# Nanobody mutants against a cyclic nucleotide-binding protein

The target is a cyclic nucleotide-binding protein from Pseudomonadota, or possibly one domain of it.

Target sequence: MSERFDFTKMFRGDEEVRALKAGDVLFREGDPGDLMYVVKSGDMEIMVRNHVLEQAGPGCIVGELALVDNSPRSATVTAVTDCEVIPIDRRGFTFMIQNTPFFALHVMGVLADRLRGMNVRPLAD

Starting nanobody: QLQLVESGGGLVQAGGSMRLSCAASRNIFNIYMGWHRQAPGKQRELVAKIFGGTTYYADSVKGRFTISRDNTKNTVYLQMNSLKVEDTAVYYCAAHPVGGISDYWGQGTQVTVSS

Predicted complex (target, then binder):
């Protein structure tokens, strides 16, 4: 489909990581939140209204909308395998936008691809 | 882990100059760096910060202090010119890596400005 940017390329390998076991929920739809995450290892699943929207593997981001528009979590993100994720807070997000503007373009690319996925796959039900 | 070591503090006469250094234990490419200070009997305050090519200065030091970095040496500097007695404080280096939620602080270096 579309070529995805590997967000782990923004780091040097000694960043803080959060470990998750297979089956752990990173966050649930409707939860408050103020972090986005980069998947460093493992595979995660993004669900909205009980439907799987996307698989998120190493290099992908989840939870970015909390930093884009301060909204509650729009999806449930669950570890399918054991995972490591890199948390990014608002200072880190702002730093990347100001210091490395192409980061913002890549985040927008992820949002555009997710939007296009909905437009290409009509809601039959 | 990120360790920060400040150096360059000491005694200086009012009107003088001094340069502080903050050596980081690893690459500072994606690290938000800053200087804070704490004068006797006062709360710690932000002095200057740098991320990428963007800098910020507190009003009390604007025009007199310059923050800069050298990524090849993993070091951030604070050049302090036209020093005043009011600049007397312990100066702390602070860092916030992009990947994480932790803040890191140095041990501090004393700057004393005599009249």
């Amino acid at each position: 489909m579309s070529e995805r940017f590997d967000f782990t390329k923004m780091f040097r390998g000694d960043e803080e990581v959060r470990a998750l076991k297979a089956g752990d929920v990173l966050f649930r739809e409707g939860d408050p939140g103020d972090l986005m995450y980069v998947v460093k290892s493992g595979d995660m699943e993004i669900m909205v209204r009980n439907h799987v929207l996307e698989q998120a593997g190493p290099g992908c981001i989840v939870g970015e909308l909390a930093l884009v528009d301060n909204s509650p979590r729009s999806a449930t993100v669950t570890a399918v395998t054991d995972c490591e994720v890199i948390p990014i807070d608002r200072r880190g997000f702002t730093f990347m936008i100001q210091n490395t503007p192409f980061f913002a373009l890549h985040v927008m690319g992820v949002l555009a691809d997710r939007l296009r996925g909905m437009n290409v796959r009509p809601l039959a039900d | 882990q990120l360790q920060l070591v400040e150096s360059g503090g000491g005694l200086v006469q009012a009107g003088g100059s001094m340069r502080l250094s903050c050596a980081a234990s690893r690459n500072i490419f994606n690290i938000y760096m800053g200087w804070h200070r704490q004068a006797p009997g006062k709360q710690r305050e932000l002095v200057a910060k740098i991320f990428g090519g963007t800098t910020y200065y507190a009003d009390s030091v604007k025009g007199r202090f310059t923050i800069s970095r050298d990524n090849t040496k993993n070091t951030v500097y604070l050049q302090m010119n036209s020093l005043k007695v009011e600049d007397t404080a312990v100066y702390y280096c602070a860092a916030h890596p992009v990947g994480g939620i932790s803040d890191y602080w140095g041990q501090g270096t004393q700057v004393t400005v005599s009249s």

The target's site combines helical residues (including Phe7, Met10, Arg91, Gly92, Phe95, Met96 and Asn99), a strand (Ile86 to Ile88) and loop residues (including Arg12, Asp14 to Glu16, Leu35 and Asp89).

Every structure and every effect on binding here is computed by a predictive model, not measured. Each mutant is made from the baseline, the best nanobody so far, and compared with it. Numbering is sequential along each chain and follows no antibody scheme.

## 1. Gly52→Ala/Gly100→Lys

What happens when glycines in CDR2 and CDR3 both gain side chains?

Result: The modelled interface deteriorates, and the mutant has no reliable placement. In the baseline, Gly52 grazes target Phe95 and Asn99, while Gly100 forms a backbone hydrogen bond with target Pro87. Either mutation could be responsible.

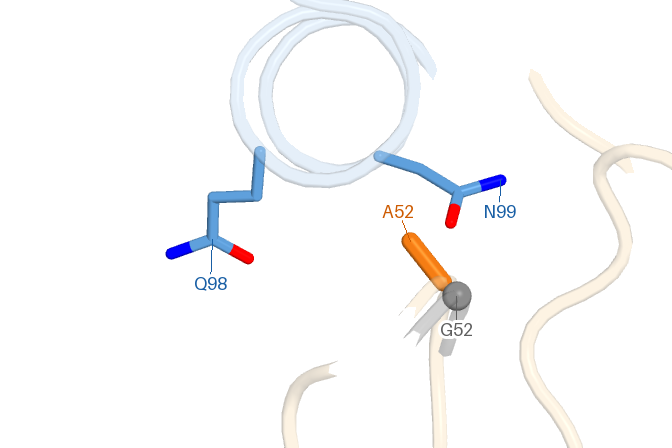
Gly52→Ala, overlaid on the baseline pose, with the old residue gray, the new one orange and target Gln98 and Asn99 blue. Throughout, dashed lines are the polar contacts of just the one model drawn; the text counts only contacts that most of the models share.

## 2. Gly99→Leu

How does leucine fare in place of this CDR3 glycine?

Result: The modelled interface deteriorates sharply. Gly99 hydrogen-bonds backbone to backbone with target Glu16, whereas the mutant's position is uncertain. In this baseline, the loop may struggle to seat a large side chain while keeping that bond.

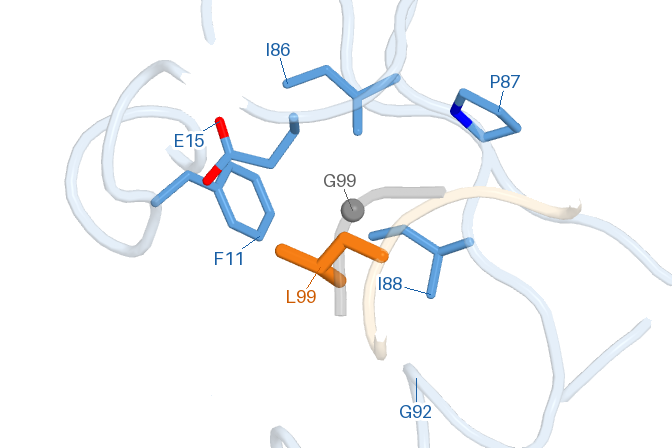
Gly99→Leu with target Phe11, Glu15 and Ile86 to Ile88.

## 3. Asn30→Arg/Gly52→Leu

What follows from larger residues in CDR1 and CDR2?

Result: The modelled interface deteriorates. Baseline Asn30 hydrogen-bonds to the backbone of target Met10, and Gly52 lies near target Phe95 and Asn99. Bulk might disturb either spot, but no dependable pose shows which.

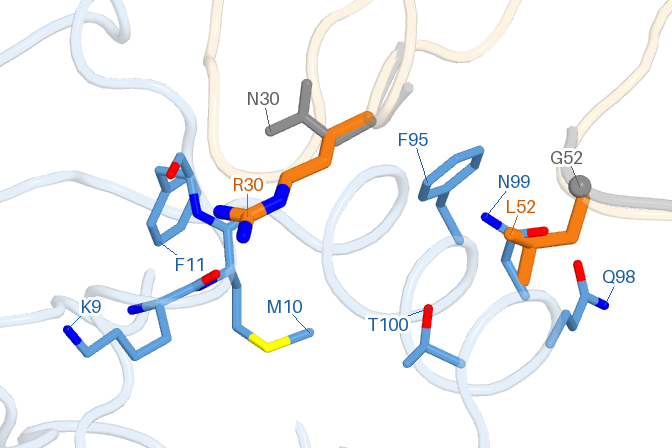
Asn30→Arg/Gly52→Leu, overlaid on the baseline pose, with target Met10, Phe95 and Asn99.

## 4. Tyr104→Asn

Does a small amide in place of this CDR3 ring matter?

Result: Yes, the modelled interface deteriorates, and the docking becomes uncertain. Tyr104 has no consistent contact with the target, so the contacts do not explain the loss.

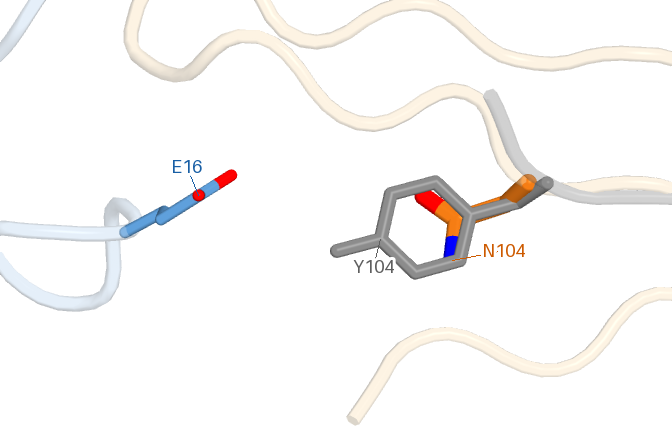
Tyr104→Asn with target Glu16.

## 5. Tyr104→Arg

What about a long, positive side chain there?

Result: The modelled interface holds about level, and the baseline stays. Neither residue touches the target steadily, though binder Val98 loses contact with target Gly92. Since asparagine fares worse, a larger residue here may support the loop.

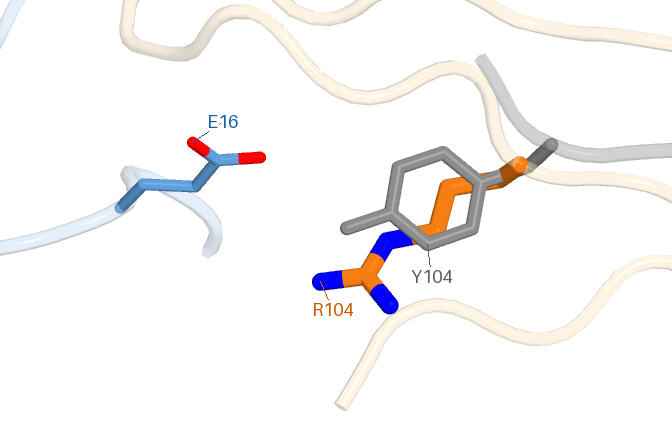
Tyr104→Arg with target Glu16.

## 6. Phe29→His/Asn30→Phe

How does CDR1 respond to a polar ring followed by a hydrophobic one?

Result: The modelled interface deteriorates, leaving no trustworthy pose. Baseline Phe29 rests against target Arg12, and Asn30 bonds to the backbone of target Met10. Phenylalanine cannot reproduce an amide's hydrogen bond, but neither mutation is tested alone.

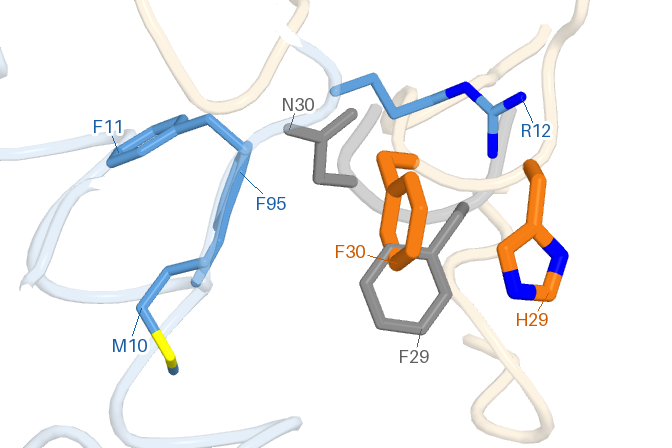
Phe29→His/Asn30→Phe with target Met10, Phe11, Arg12 and Phe95.

## 7. Gly99→Phe

What does an aromatic ring do at this CDR3 position?

Result: The modelled interface deteriorates, with no clear placement. As with leucine, this baseline may not readily fit bulk beside the backbone bond to target Glu16.

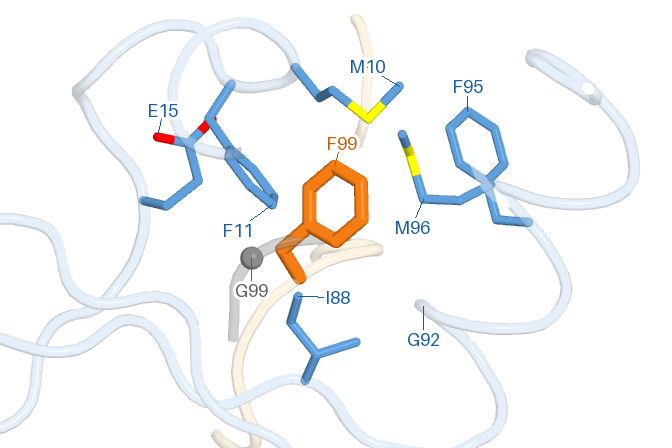
Gly99→Phe with target Met10, Phe11, Glu15 and Ile88.

## 8. Gly52→Ser

What is the effect of one small, polar side chain in CDR2?

Result: The modelled interface deteriorates, and the pose is unresolved. Gly52 only brushes target Phe95 and Asn99, yet every mutant replacing it fares worse. The turn may need glycine's small size or backbone freedom.

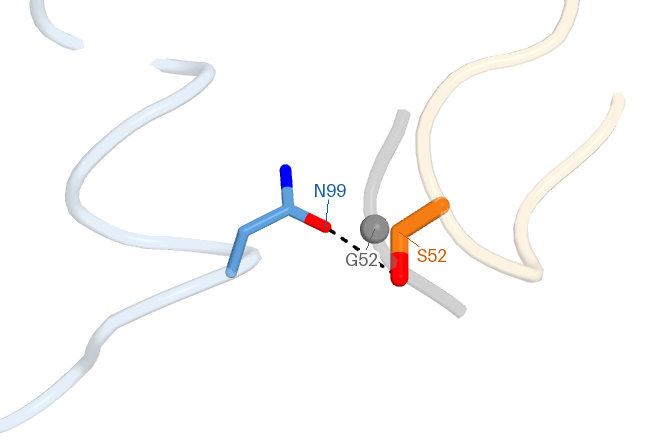
Gly52→Ser with target Asn99.

## 9. Asp103→Trp

What if a CDR3 acid becomes a large aromatic?

Result: The modelled interface deteriorates severely. Asp103 forms a salt bridge with target Arg91, which neutral tryptophan cannot do. Losing that charge pair plausibly explains why no convincing pose remains.

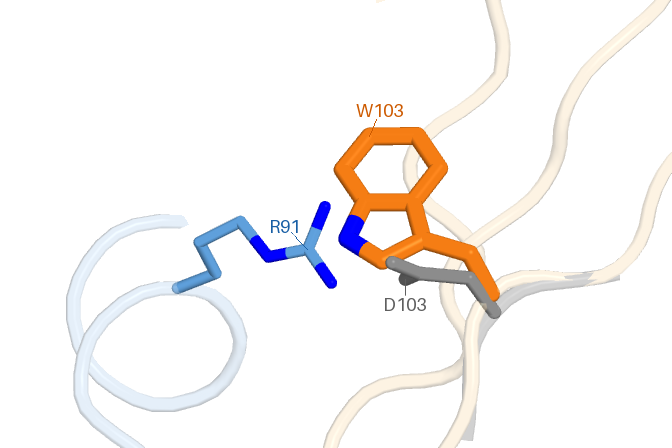
Asp103→Trp, overlaid on the baseline pose, with target Arg91.

## 10. Val98→Tyr

How does tyrosine compare with valine in CDR3?

Result: A large deterioration of the modelled interface follows. Val98 nestles against target Gly92, Phe95 and Met96, while the mutant cannot be placed reliably. This nonpolar helical patch probably suits a compact side chain better than a long ring with a polar tip.

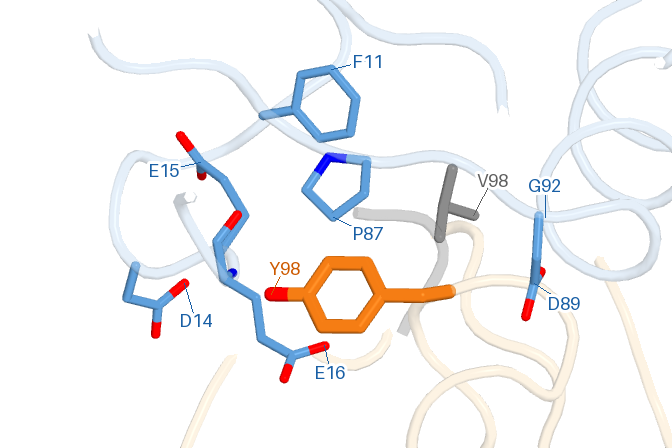
Val98→Tyr, overlaid on the baseline pose, with target Phe11, Glu15, Pro87 and Gly92.

## 11. Ile31→Tyr

And how does tyrosine compare with isoleucine in CDR1?

Result: The modelled interface improves, and Tyr31 joins the baseline. A glancing contact with target Phe95 gives way to one with target Asp14. Binder Arg26 loses its salt bridge to that aspartate, and binder Val98 its packing against target Gly92, so the contacts do not account for the gain.

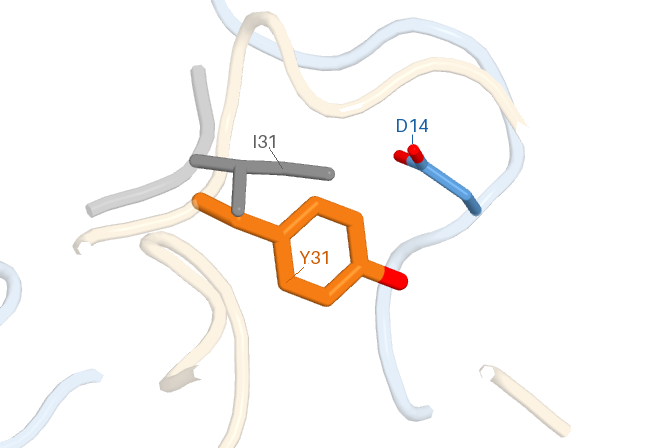
Ile31→Tyr with target Asp14.

## 12. Gly99→Leu

With Tyr31 in place, how does this CDR3 leucine fare?

Result: Again the modelled interface deteriorates sharply, without a credible pose. Baseline Gly99 still bonds to the backbone of target Glu16, and Tyr31 alone apparently does not help the nanobody accommodate leucine.

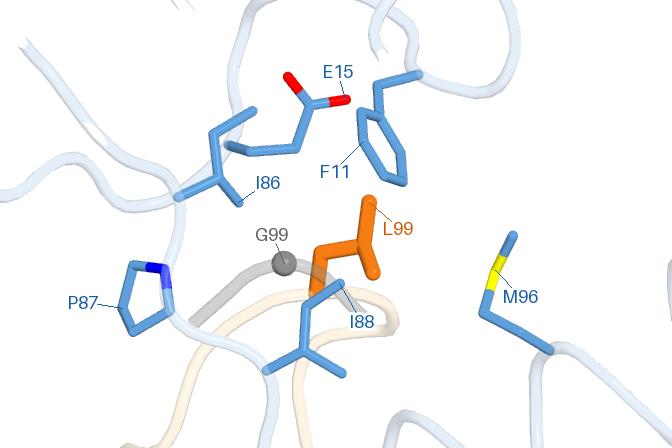
Gly99→Leu with target Phe11, Glu15, Ile86 and Met96.

## 13. Tyr32→Ile

What happens when a CDR1 ring becomes a branched aliphatic side chain?

Result: The modelled interface improves greatly, and Ile32 is carried forward. Baseline Tyr32 lies against target Arg91, while Ile32 meets both Arg91 and Phe95. Binder Asn30 gains a hydrogen bond to target Asp14, the backbone of binder Gly53 bonds to target Asn99, and binder Thr54 reaches target Phe95. The smaller residue may let CDR1 and CDR2 settle closer.

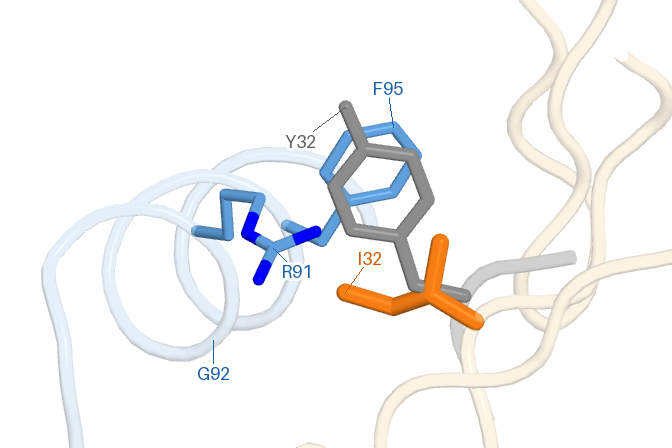
Tyr32→Ile with target Arg91, Gly92 and Phe95.

## 14. Ile101→Gln

What comes of making this CDR3 residue polar?

Result: The modelled interface deteriorates. Gln101 keeps isoleucine's backbone hydrogen bond to target Glu16 and its packing against target Leu35 and Pro87. Binder Val98 loses contact with target Phe11, although binder Asn30 gains a bond to the backbone of target Met10. Glutamine's amide may be a poorer match for its nonpolar neighbors.

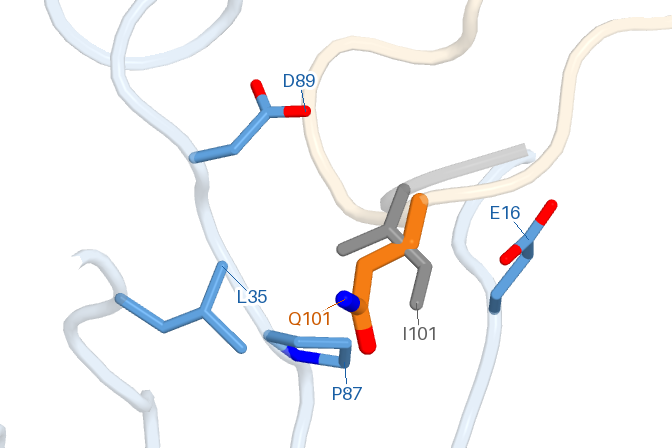
Ile101→Gln with target Glu16, Leu35, Pro87 and Asp89.

## 15. Ser102→Lys

How does a positive charge in CDR3 fare beside a target glutamate?

Result: The modelled interface deteriorates. Ser102 hydrogen-bonds to target Glu16 through both backbone and hydroxyl, and lysine keeps only the backbone bond. Binder Thr54, Pro97 and Ile101 also lose packing against target Phe95, Glu16 and Pro87, respectively. A well-placed hydroxyl seems worth more here than an opposite charge.

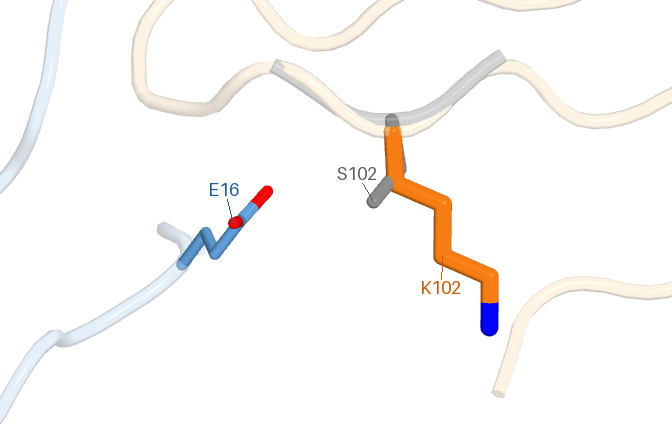
Ser102→Lys with target Glu16.

## 16. Gly53→Asn/Gly99→Leu

What happens when a CDR2 asparagine accompanies the CDR3 leucine?

Result: The modelled interface improves, and both mutations are kept. Leu99 retains the backbone bond with target Glu16 and adds largely hydrophobic packing against target Phe7, Met10, Glu15 and Ile86. Asn53 preserves glycine's backbone bond to target Asn99.

Binder Thr54 gains a hydrogen bond and packing with target Asn99 but leaves target Gln98. Binder Asn30 switches from target Asp14 to the Met10 backbone, and binder Ile32 leaves target Arg91. Leucine's changed fortunes could reflect Asn53, the previously added Ile32, or both, so neither new mutation earns sole credit.

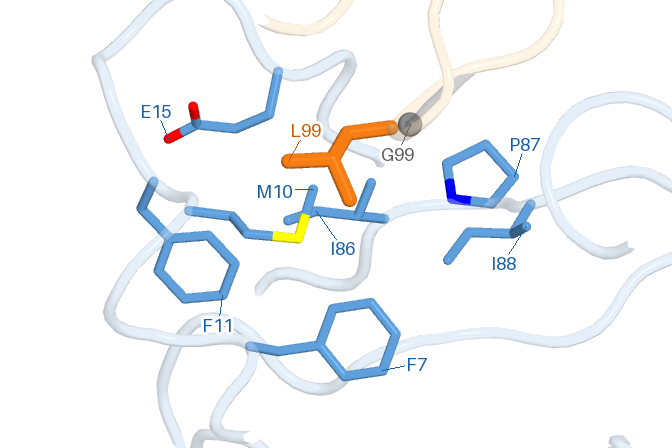
Gly99→Leu with target Phe7, Met10, Glu15 and Ile86.

## What this target wants

The best design carries Ile31→Tyr/Tyr32→Ile/Gly53→Asn/Gly99→Leu, and its modelled interface is far better than the starting one.

Final nanobody: QLQLVESGGGLVQAGGSMRLSCAASRNIFNYIMGWHRQAPGKQRELVAKIFGNTTYYADSVKGRFTISRDNTKNTVYLQMNSLKVEDTAVYYCAAHPVLGISDYWGQGTQVTVSS

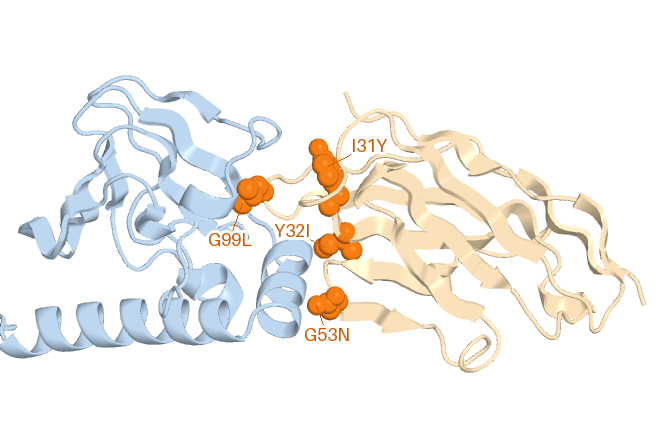
The final complex, with the target pale blue, the binder pale orange and the side chains that differ from the start as orange spheres.

The predictions favor a CDR3 whose backbone bonds to target Glu16 and Pro87. Its preferred side chains are compact Val98 against the helix, hydrophobic Ile101 by target Pro87, Ser102's hydroxyl for target Glu16 and acidic Asp103 for target Arg91. Binder His96 adds a hydrogen bond to target Asp89. Leu99 reaches further nonpolar surface, but is favored only in the design that also has Ile32 and Asn53.

In CDR1, the predictions prefer aliphatic Ile32 against target Phe95 and, for unclear reasons, Tyr31, with Phe29 and Asn30 retained for target Arg12 and Met10. In CDR2, Phe51 and Thr54 cover target Phe95 and Asn99.

They disfavor replacing binder Gly52, a large aromatic at 98 or 103, glutamine at 101, lysine at 102, asparagine at 104, and bulk at 99 without supporting changes.